# Reading the interface of a minibinder for ornithine cyclodeaminase

The target is ornithine cyclodeaminase from an unclassified Chloroflexota bacterium, possibly just one domain of it. Its binding site combines a hydrophobic patch, formed largely by strands, with polar and positively charged residues on nearby helices and loops.

Target sequence: MKIRILGADAIARACPMHDAIDVVEEGFRALSSGRAHVPLRLVLPLRERDSSVLFMPAALDGGDAATVKVVSVVPGNSSRGLPIVQGAVLLVDATTGSPRALLDGTALTALRTGAAGGVAARRLARSDARVVAVYGSGVQARAQLQALVALRRYREIRVSSRHREHAAAFAAEFSRPGVKVVVSGREAARGADIVACATTSAEPVFDATDLAPGAHVTGVGSYRPDMREIPPEALAGALVVVDQRDAAVAEAGELIAAIEGGLIKKEDLIEIGEDRARRTSAGQRTVFKSVGNAVQDLVVAARVFERAEALGLGSLVEL

The binder is a three-helix miniprotein of 63 residues.

Starting design: SKSYAEMSVEELDAELGEWLELIGAELAIALTQSLRRQARDAGDKAALDQVLEVMRYAGIEPR

Structure prediction before any mutation:
Amino acid sequence: MKIRILGADAIARACPMHDAIDVVEEGFRALSSGRAHVPLRLVLPLRERDSSVLFMPAALDGGDAATVKVVSVVPGNSSRGLPIVQGAVLLVDATTGSPRALLDGTALTALRTGAAGGVAARRLARSDARVVAVYGSGVQARAQLQALVALRRYREIRVSSRHREHAAAFAAEFSRPGVKVVVSGREAARGADIVACATTSAEPVFDATDLAPGAHVTGVGSYRPDMREIPPEALAGALVVVDQRDAAVAEAGELIAAIEGGLIKKEDLIEIGEDRARRTSAGQRTVFKSVGNAVQDLVVAARVFERAEALGLGSLVEL
Amino acid sequence: SKSYAEMSVEELDAELGEWLELIGAELAIALTQSLRRQARDAGDKAALDQVLEVMRYAGIEPR
Repeated sequence: MKIRILGADAIARACPMHDAIDVVEEGFRALSSGRAHVPLRLVLPLRERDSSVLFMPAALDGGDAATVKVVSVVPGNSSRGLPIVQGAVLLVDATTGSPRALLDGTALTALRTGAAGGVAARRLARSDARVVAVYGSGVQARAQLQALVALRRYREIRVSSRHREHAAAFAAEFSRPGVKVVVSGREAARGADIVACATTSAEPVFDATDLAPGAHVTGVGSYRPDMREIPPEALAGALVVVDQRDAAVAEAGELIAAIEGGLIKKEDLIEIGEDRARRTSAGQRTVFKSVGNAVQDLVVAARVFERAEALGLGSLVEL
Repeated sequence: SKSYAEMSVEELDAELGEWLELIGAELAIALTQSLRRQARDAGDKAALDQVLEVMRYAGIEPR
């Protein structure tokens, strides 16, 4: 049987960001309507090596594919000149059980994470949004901004990062005629219509009082109960949207702090896959907090595979 | 790829961001602690200082 090998370049060609946004939205809808099957990830210790292998499966009712994202964590690779975190996605035909594709895990994860931010911006940001602030200058920040610019043109893009040289290079990458792209400080969020946070900061990267009425905020950086990338005060009175309610309240420190402080209630959280995940007025602040879900890997991998087959992308090998 | 001992603070911080997304916070923190111990055990002061700066920004206490 033949299996298709899809590296980062093939993935990007097969599934441009706008396509990824479309399929991730479908994945979110499936998740919130109970049509996604996403077991808890399996962590397999490699105790002798102080290492682990993670398995993150997903499938959809009526879907053509099932996937498992496999990620290894091998600290000893630091001395071998190899990446200490590596990953791949195996795509399986849901009708036959046949393995059909092996996809680069790092590229796929970056693409689907950016796409999730794009879904949120498309559904929640004001339609006349013109000013973007991005906090962070790494792969996740880049993916977020790629998604935002795939959806619409802006008048101004502000990049804020504690790594000023990287912020300048990042800003230059997105420079376009008619779009002001600048490096900014902590004040980048002031007057911005869309704020994307993709940092490793344990502390808030902007002041809640800097947000204008009607601002949309996306946060993808905080993954621990004690991290506060987005100030919890920014959630008060906002339409607060998450990818999956139970996972978000278990993992997202901003949400945990806001609930414990009485700023929001868990039952007021909306999942991005629900029809009601949309702003109800122009002045309403919206906040999307993403913690990630394997359904996103599945739907992007399936679209990449479909397009790669049609376009002859990647390497087809006999298994 | 580039040795982690050769990475700048900016590069290490970007790696931590990717790890948080790929493997989650618990394992990403444990991995960062492992890199700190490796730099310490190798006597590589510059690498150790860079890992410690990334950890401080992320609120990770050395163990």

Each mutant is made from the best design so far and compared with it. All structures and changes in binding described here are predicted, not measured.

## The hydrophobic patch and the loops around target Thr200 and Tyr223

How does p.Trp19Ile/p.Tyr57Thr change binding to the target?

Result: It erodes predicted binding. Binder Trp19, in helix 1, rests on target Val85. Binder Tyr57, in helix 3, lies against target Arg162, Thr200 and Ser201. The mutant cannot be placed reliably on the target. Smaller side chains may cover these surfaces poorly, but either substitution could be responsible.

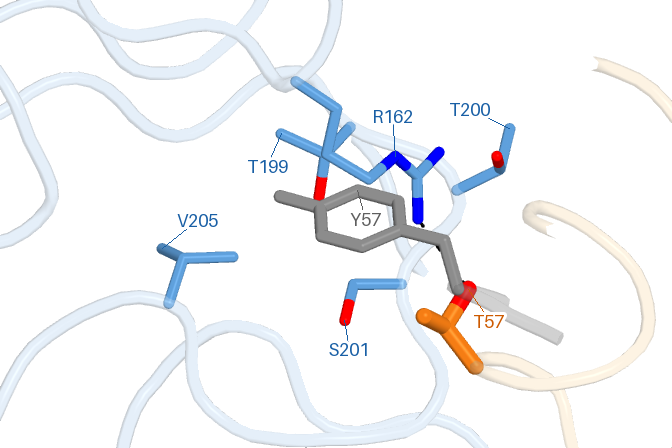
The p.Tyr57Thr substitution, with the old side chain in gray, the new one in orange, and target residues including Arg162, Thr200 and Ser201 in blue. Throughout, dashed lines are the polar contacts of just the one model drawn; the text counts only contacts that most of the models share.

What does p.Asp13Tyr/p.Ile23Phe do to binding?

Result: It weakens modelled binding. Binder Asp13 forms a salt bridge with target Arg162 and hydrogen bonds with His163 and Thr200. Farther along helix 1, Ile23 nestles among target Leu54, Val71, Val73 and Val85. Tyrosine removes a charge and phenylalanine may crowd the patch, though no dependable complex emerges to show which matters.

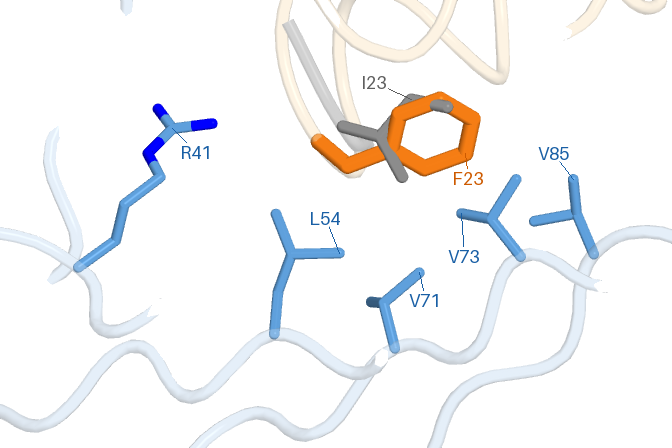
The p.Ile23Phe substitution beside target Leu54, Val71, Val73 and Val85.

Does p.Leu20Phe/p.Ala58Leu reduce the binder's affinity for the target?

Result: Yes, it reduces predicted affinity. Binder Leu20, in helix 1, touches target Tyr223, while the backbone of binder Ala58, in helix 3, hydrogen-bonds to target Arg224. Both substitutions add bulk, but the mutant's placement is uncertain, and this pair cannot separate their effects.

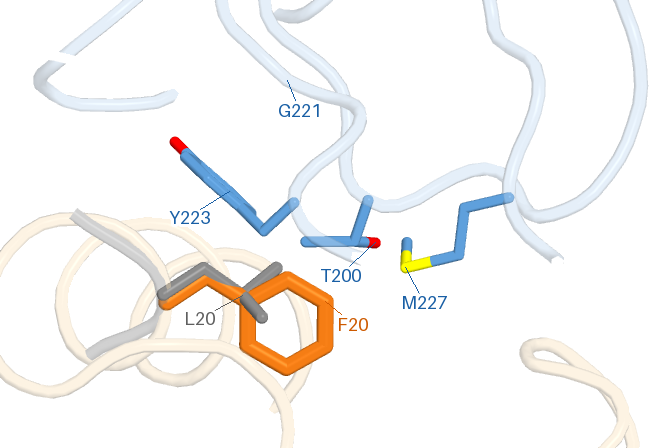
The p.Leu20Phe substitution near target Thr200, Tyr223 and Met227.

How does p.Leu31Met/p.Ile60Trp stack up against the best design so far?

Result: Behind it in computed binding. Binder Leu31, in helix 2, sits against target Val73, Pro75 and Ile84, whereas binder Ile60, in a loop, only grazes target Arg224. No convincing bound arrangement is found. A more flexible methionine or a bulkier tryptophan might spoil the fit.

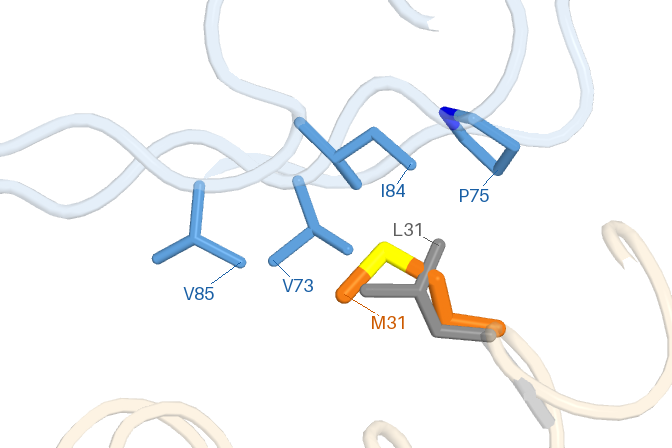
The p.Leu31Met substitution with target Val73, Pro75, Ile84 and Val85.

Weaker or stronger: the binder with p.Leu16Tyr/p.Tyr57Thr?

Result: Predicted to be weaker. Binder Leu16, in helix 1, and Tyr57 both lean on target Thr200, and replacing them leaves the binding geometry unresolved. Both mutants carrying Thr57 fare worse, which casts suspicion on losing the ring without isolating that change.

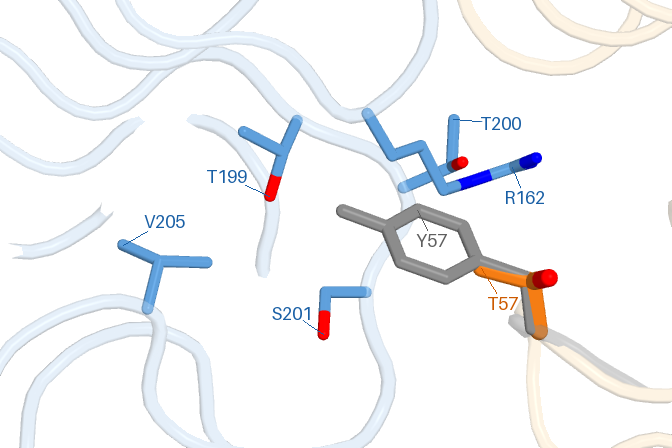
The p.Tyr57Thr substitution beside target Arg162, Thr199, Thr200 and Ser201.

How would binding shift if the binder took on p.Ala25Pro?

Result: It is expected to strengthen, and the substitution is carried forward. Binder Pro25 touches target Tyr223 and Arg224, as alanine does. Elsewhere, binder Ser34 gains a hydrogen bond to target Asp50, and binder Asp13 loses one to target Thr200. Proline restricts the backbone and may steady the start of helix 2.

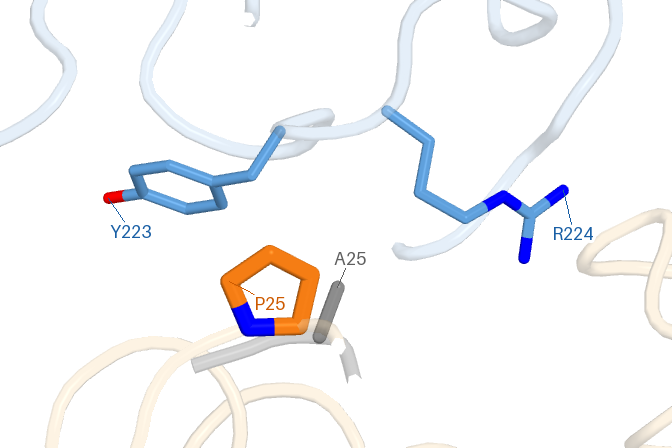
The p.Ala25Pro substitution next to target Tyr223 and Arg224.

## Binder helices 1 and 3, at the center and the rim

Briefly, how does p.Glu15Asn change binding?

Result: It leaves predicted binding about as it is, and the substitution is not kept. Neither side chain at this helix 1 position makes lasting contact with the target, which may be why removing the charge matters little.

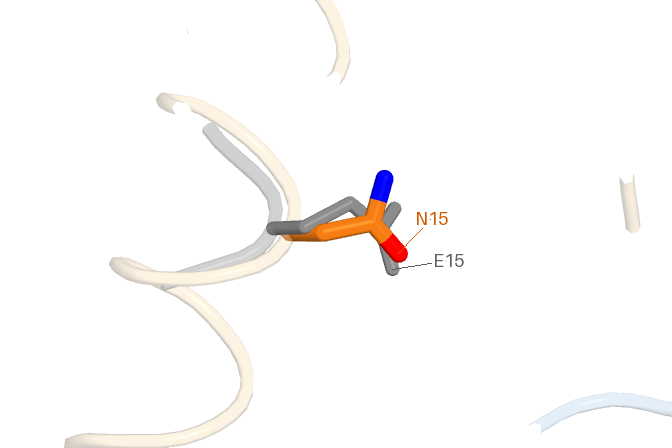
The p.Glu15Asn substitution, with no target residue close enough to draw.

What does p.Val54Gln do to binding?

Result: It weakens computed binding. Binder Val54, in helix 3, only brushes target Arg162, yet the mutant has no reliable placement. So slight a contact does not explain the loss. Perhaps polar glutamine disturbs the binder's own packing.

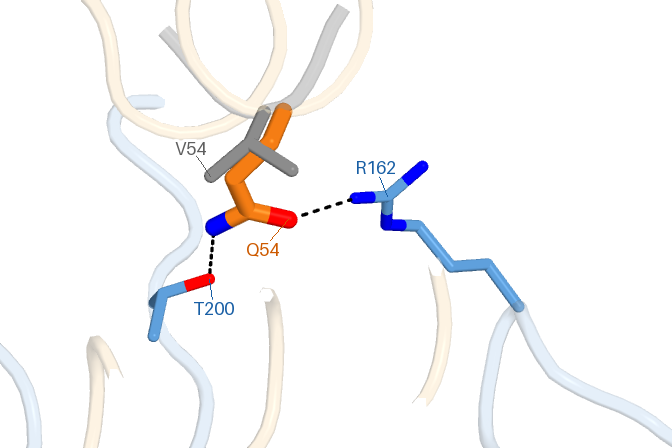
The p.Val54Gln substitution near target Arg162 and Thr200.

Does p.Glu18Leu/p.Leu20Phe reduce affinity?

Result: No, it raises predicted affinity, and both substitutions are kept. Binder Glu18 skims target Thr106 and Gln140, whereas Leu18 settles against Thr106. Binder Phe20 retains leucine's contact with target Tyr223 and also reaches Thr200 and Met227.

Broader nonpolar packing plausibly helps, although neither substitution is tested alone. Phe20 is evidently tolerated here, so the earlier loss with p.Leu20Phe/p.Ala58Leu may stem from Leu58 or from the different surrounding sequence.

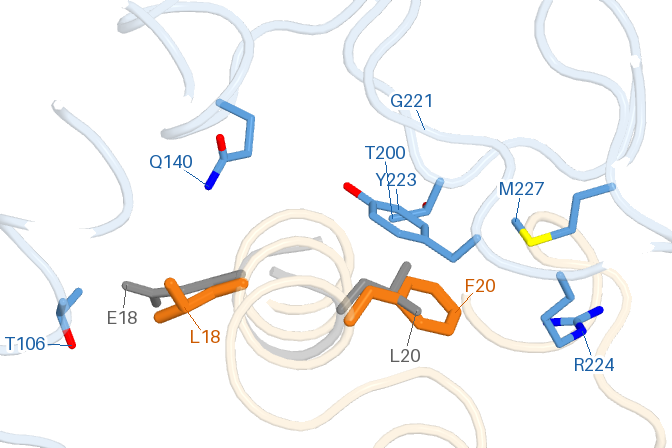
The p.Glu18Leu/p.Leu20Phe substitutions with target Thr106, Gln140, Thr200, Tyr223 and Met227.

How does p.Asp13Trp compare with the best design so far?

Result: Far behind it in predicted binding. Tryptophan cannot reproduce the salt bridge from binder Asp13 to target Arg162, and no trustworthy complex is obtained. Together with the earlier Tyr13 mutant, this suggests that the position suits a small acid better than a large aromatic ring.

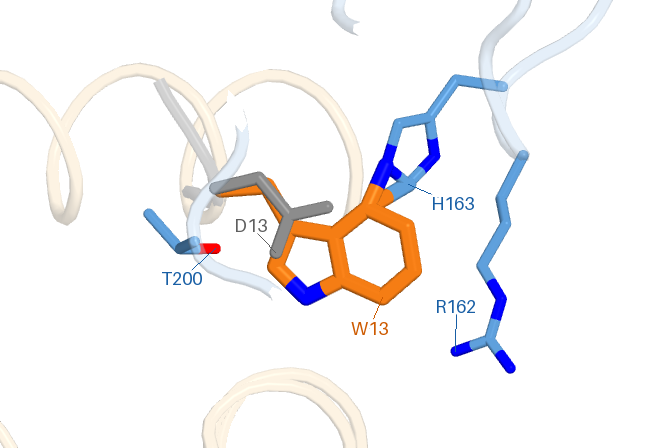
The p.Asp13Trp substitution beside target Arg162, His163 and Thr200.

Weaker or stronger: the binder with p.Ala5Leu?

Result: Stronger in the prediction, so Leu5 stays. Neither residue, early in helix 1, holds a steady contact with the target. Neighboring binder Tyr4 gains packing against target Pro83, but binder Leu16 and Ala58 lose theirs against target Thr200. The contacts offer no clear explanation.

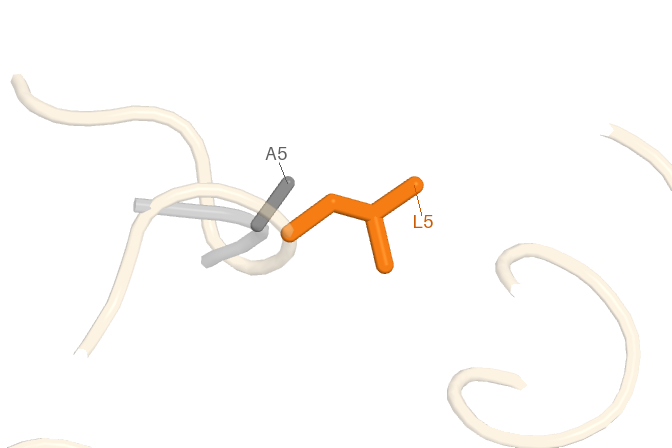
The p.Ala5Leu substitution, with no target residue near enough to show.

How would binding shift with p.Leu22Asp/p.Tyr57Phe?

Result: It is predicted to strengthen, and both substitutions carry forward. Binder Leu22, late in helix 1, lies against target Val85 and Thr109. Asp22 instead forms salt bridges with target Lys69 and Arg112, touches Met56 and makes a backbone hydrogen bond to Arg41. Binder Phe57 preserves tyrosine's contacts, including a backbone hydrogen bond with target Ala202, and adds Thr199.

An acid probably suits the basic residues around position 22, while the hydroxyl at 57 seems dispensable. However, the whole binder also shifts on the target, and neither substitution can take sole credit.

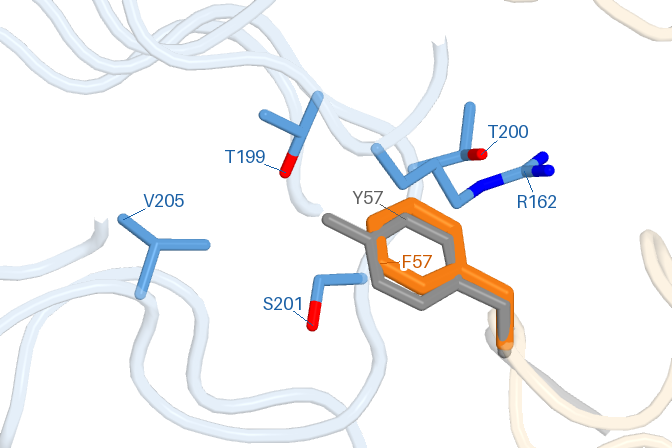
The p.Tyr57Phe substitution with target Arg162, Thr199, Thr200 and Ser201.

In short, how does p.Glu53Asp change binding?

Result: It sharply erodes predicted binding. Binder Glu53, in helix 3, hardly reaches target Arg162, while Asp53 forms a salt bridge with it. Meanwhile, binder Val9 and Glu10 gain contact with target His163, but binder Tyr4 loses target Arg80 and Gly81, and binder Leu5 loses its backbone hydrogen bond with target Ser78. These distant losses may outweigh an attractive local charge pair.

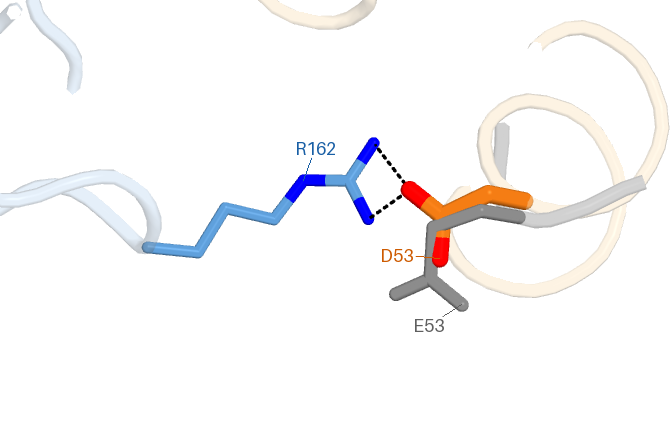
The p.Glu53Asp substitution beside target Arg162.

## The surfaces around target Val139 and Leu54

What does p.Glu15Asn/p.Leu27Val do to binding?

Result: It strengthens modelled binding, and both substitutions are kept. Binder Glu15 by now rests on target Val139, which Asn15 only grazes. In helix 2, binder Leu27 touches target Ser52 and Leu54, whereas Val27 touches Leu54 and Val73, a more hydrophobic pairing.

The earlier neutral outcome of p.Glu15Asn points toward valine as the contributor. Position 15 has different surroundings here, however, so that remains an inference.

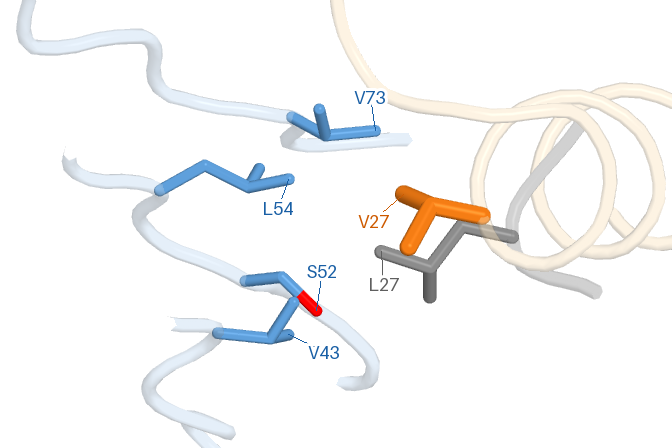
The p.Leu27Val substitution among target Val43, Ser52, Leu54 and Val73.

## The whole interface

The best design overall carries p.Ala5Leu/p.Glu15Asn/p.Glu18Leu/p.Leu20Phe/p.Leu22Asp/p.Ala25Pro/p.Leu27Val/p.Tyr57Phe. Its predicted binding is far better than that of the starting design, and its interface is modelled with confidence.

Final design: SKSYLEMSVEELDANLGLWFEDIGPEVAIALTQSLRRQARDAGDKAALDQVLEVMRFAGIEPR

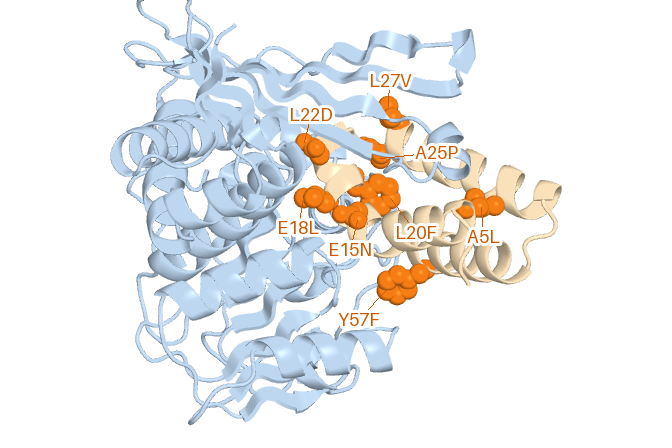
The final complex, with the target in pale blue, the binder in pale orange, and side chains that differ from the start as orange spheres.

The predictions favor aliphatic side chains at binder positions 23, 27 and 31, covering the patch formed by target Leu54, Val71, Val73 and Ile84. They favor designs with aromatic rings at 19, against target Val85, and at 20 and 57, around target Thr200. Proline suits position 25 beside target Arg224, and leucine serves at 5 and 18.

The favored polar contacts come from binder acids: Asp13 pairs with target Arg162, Glu21 with target Arg112, and Asp22 with target Lys69, despite the like charge of nearby target Asp297.

The predictions argue against a bulky aromatic at binder position 13, aspartate at 53 and glutamine at 54. Less certainly, because they appear only in pairs, they disfavor shrinking the rings at 19 and 57 or enlarging the side chains at 23 and 58.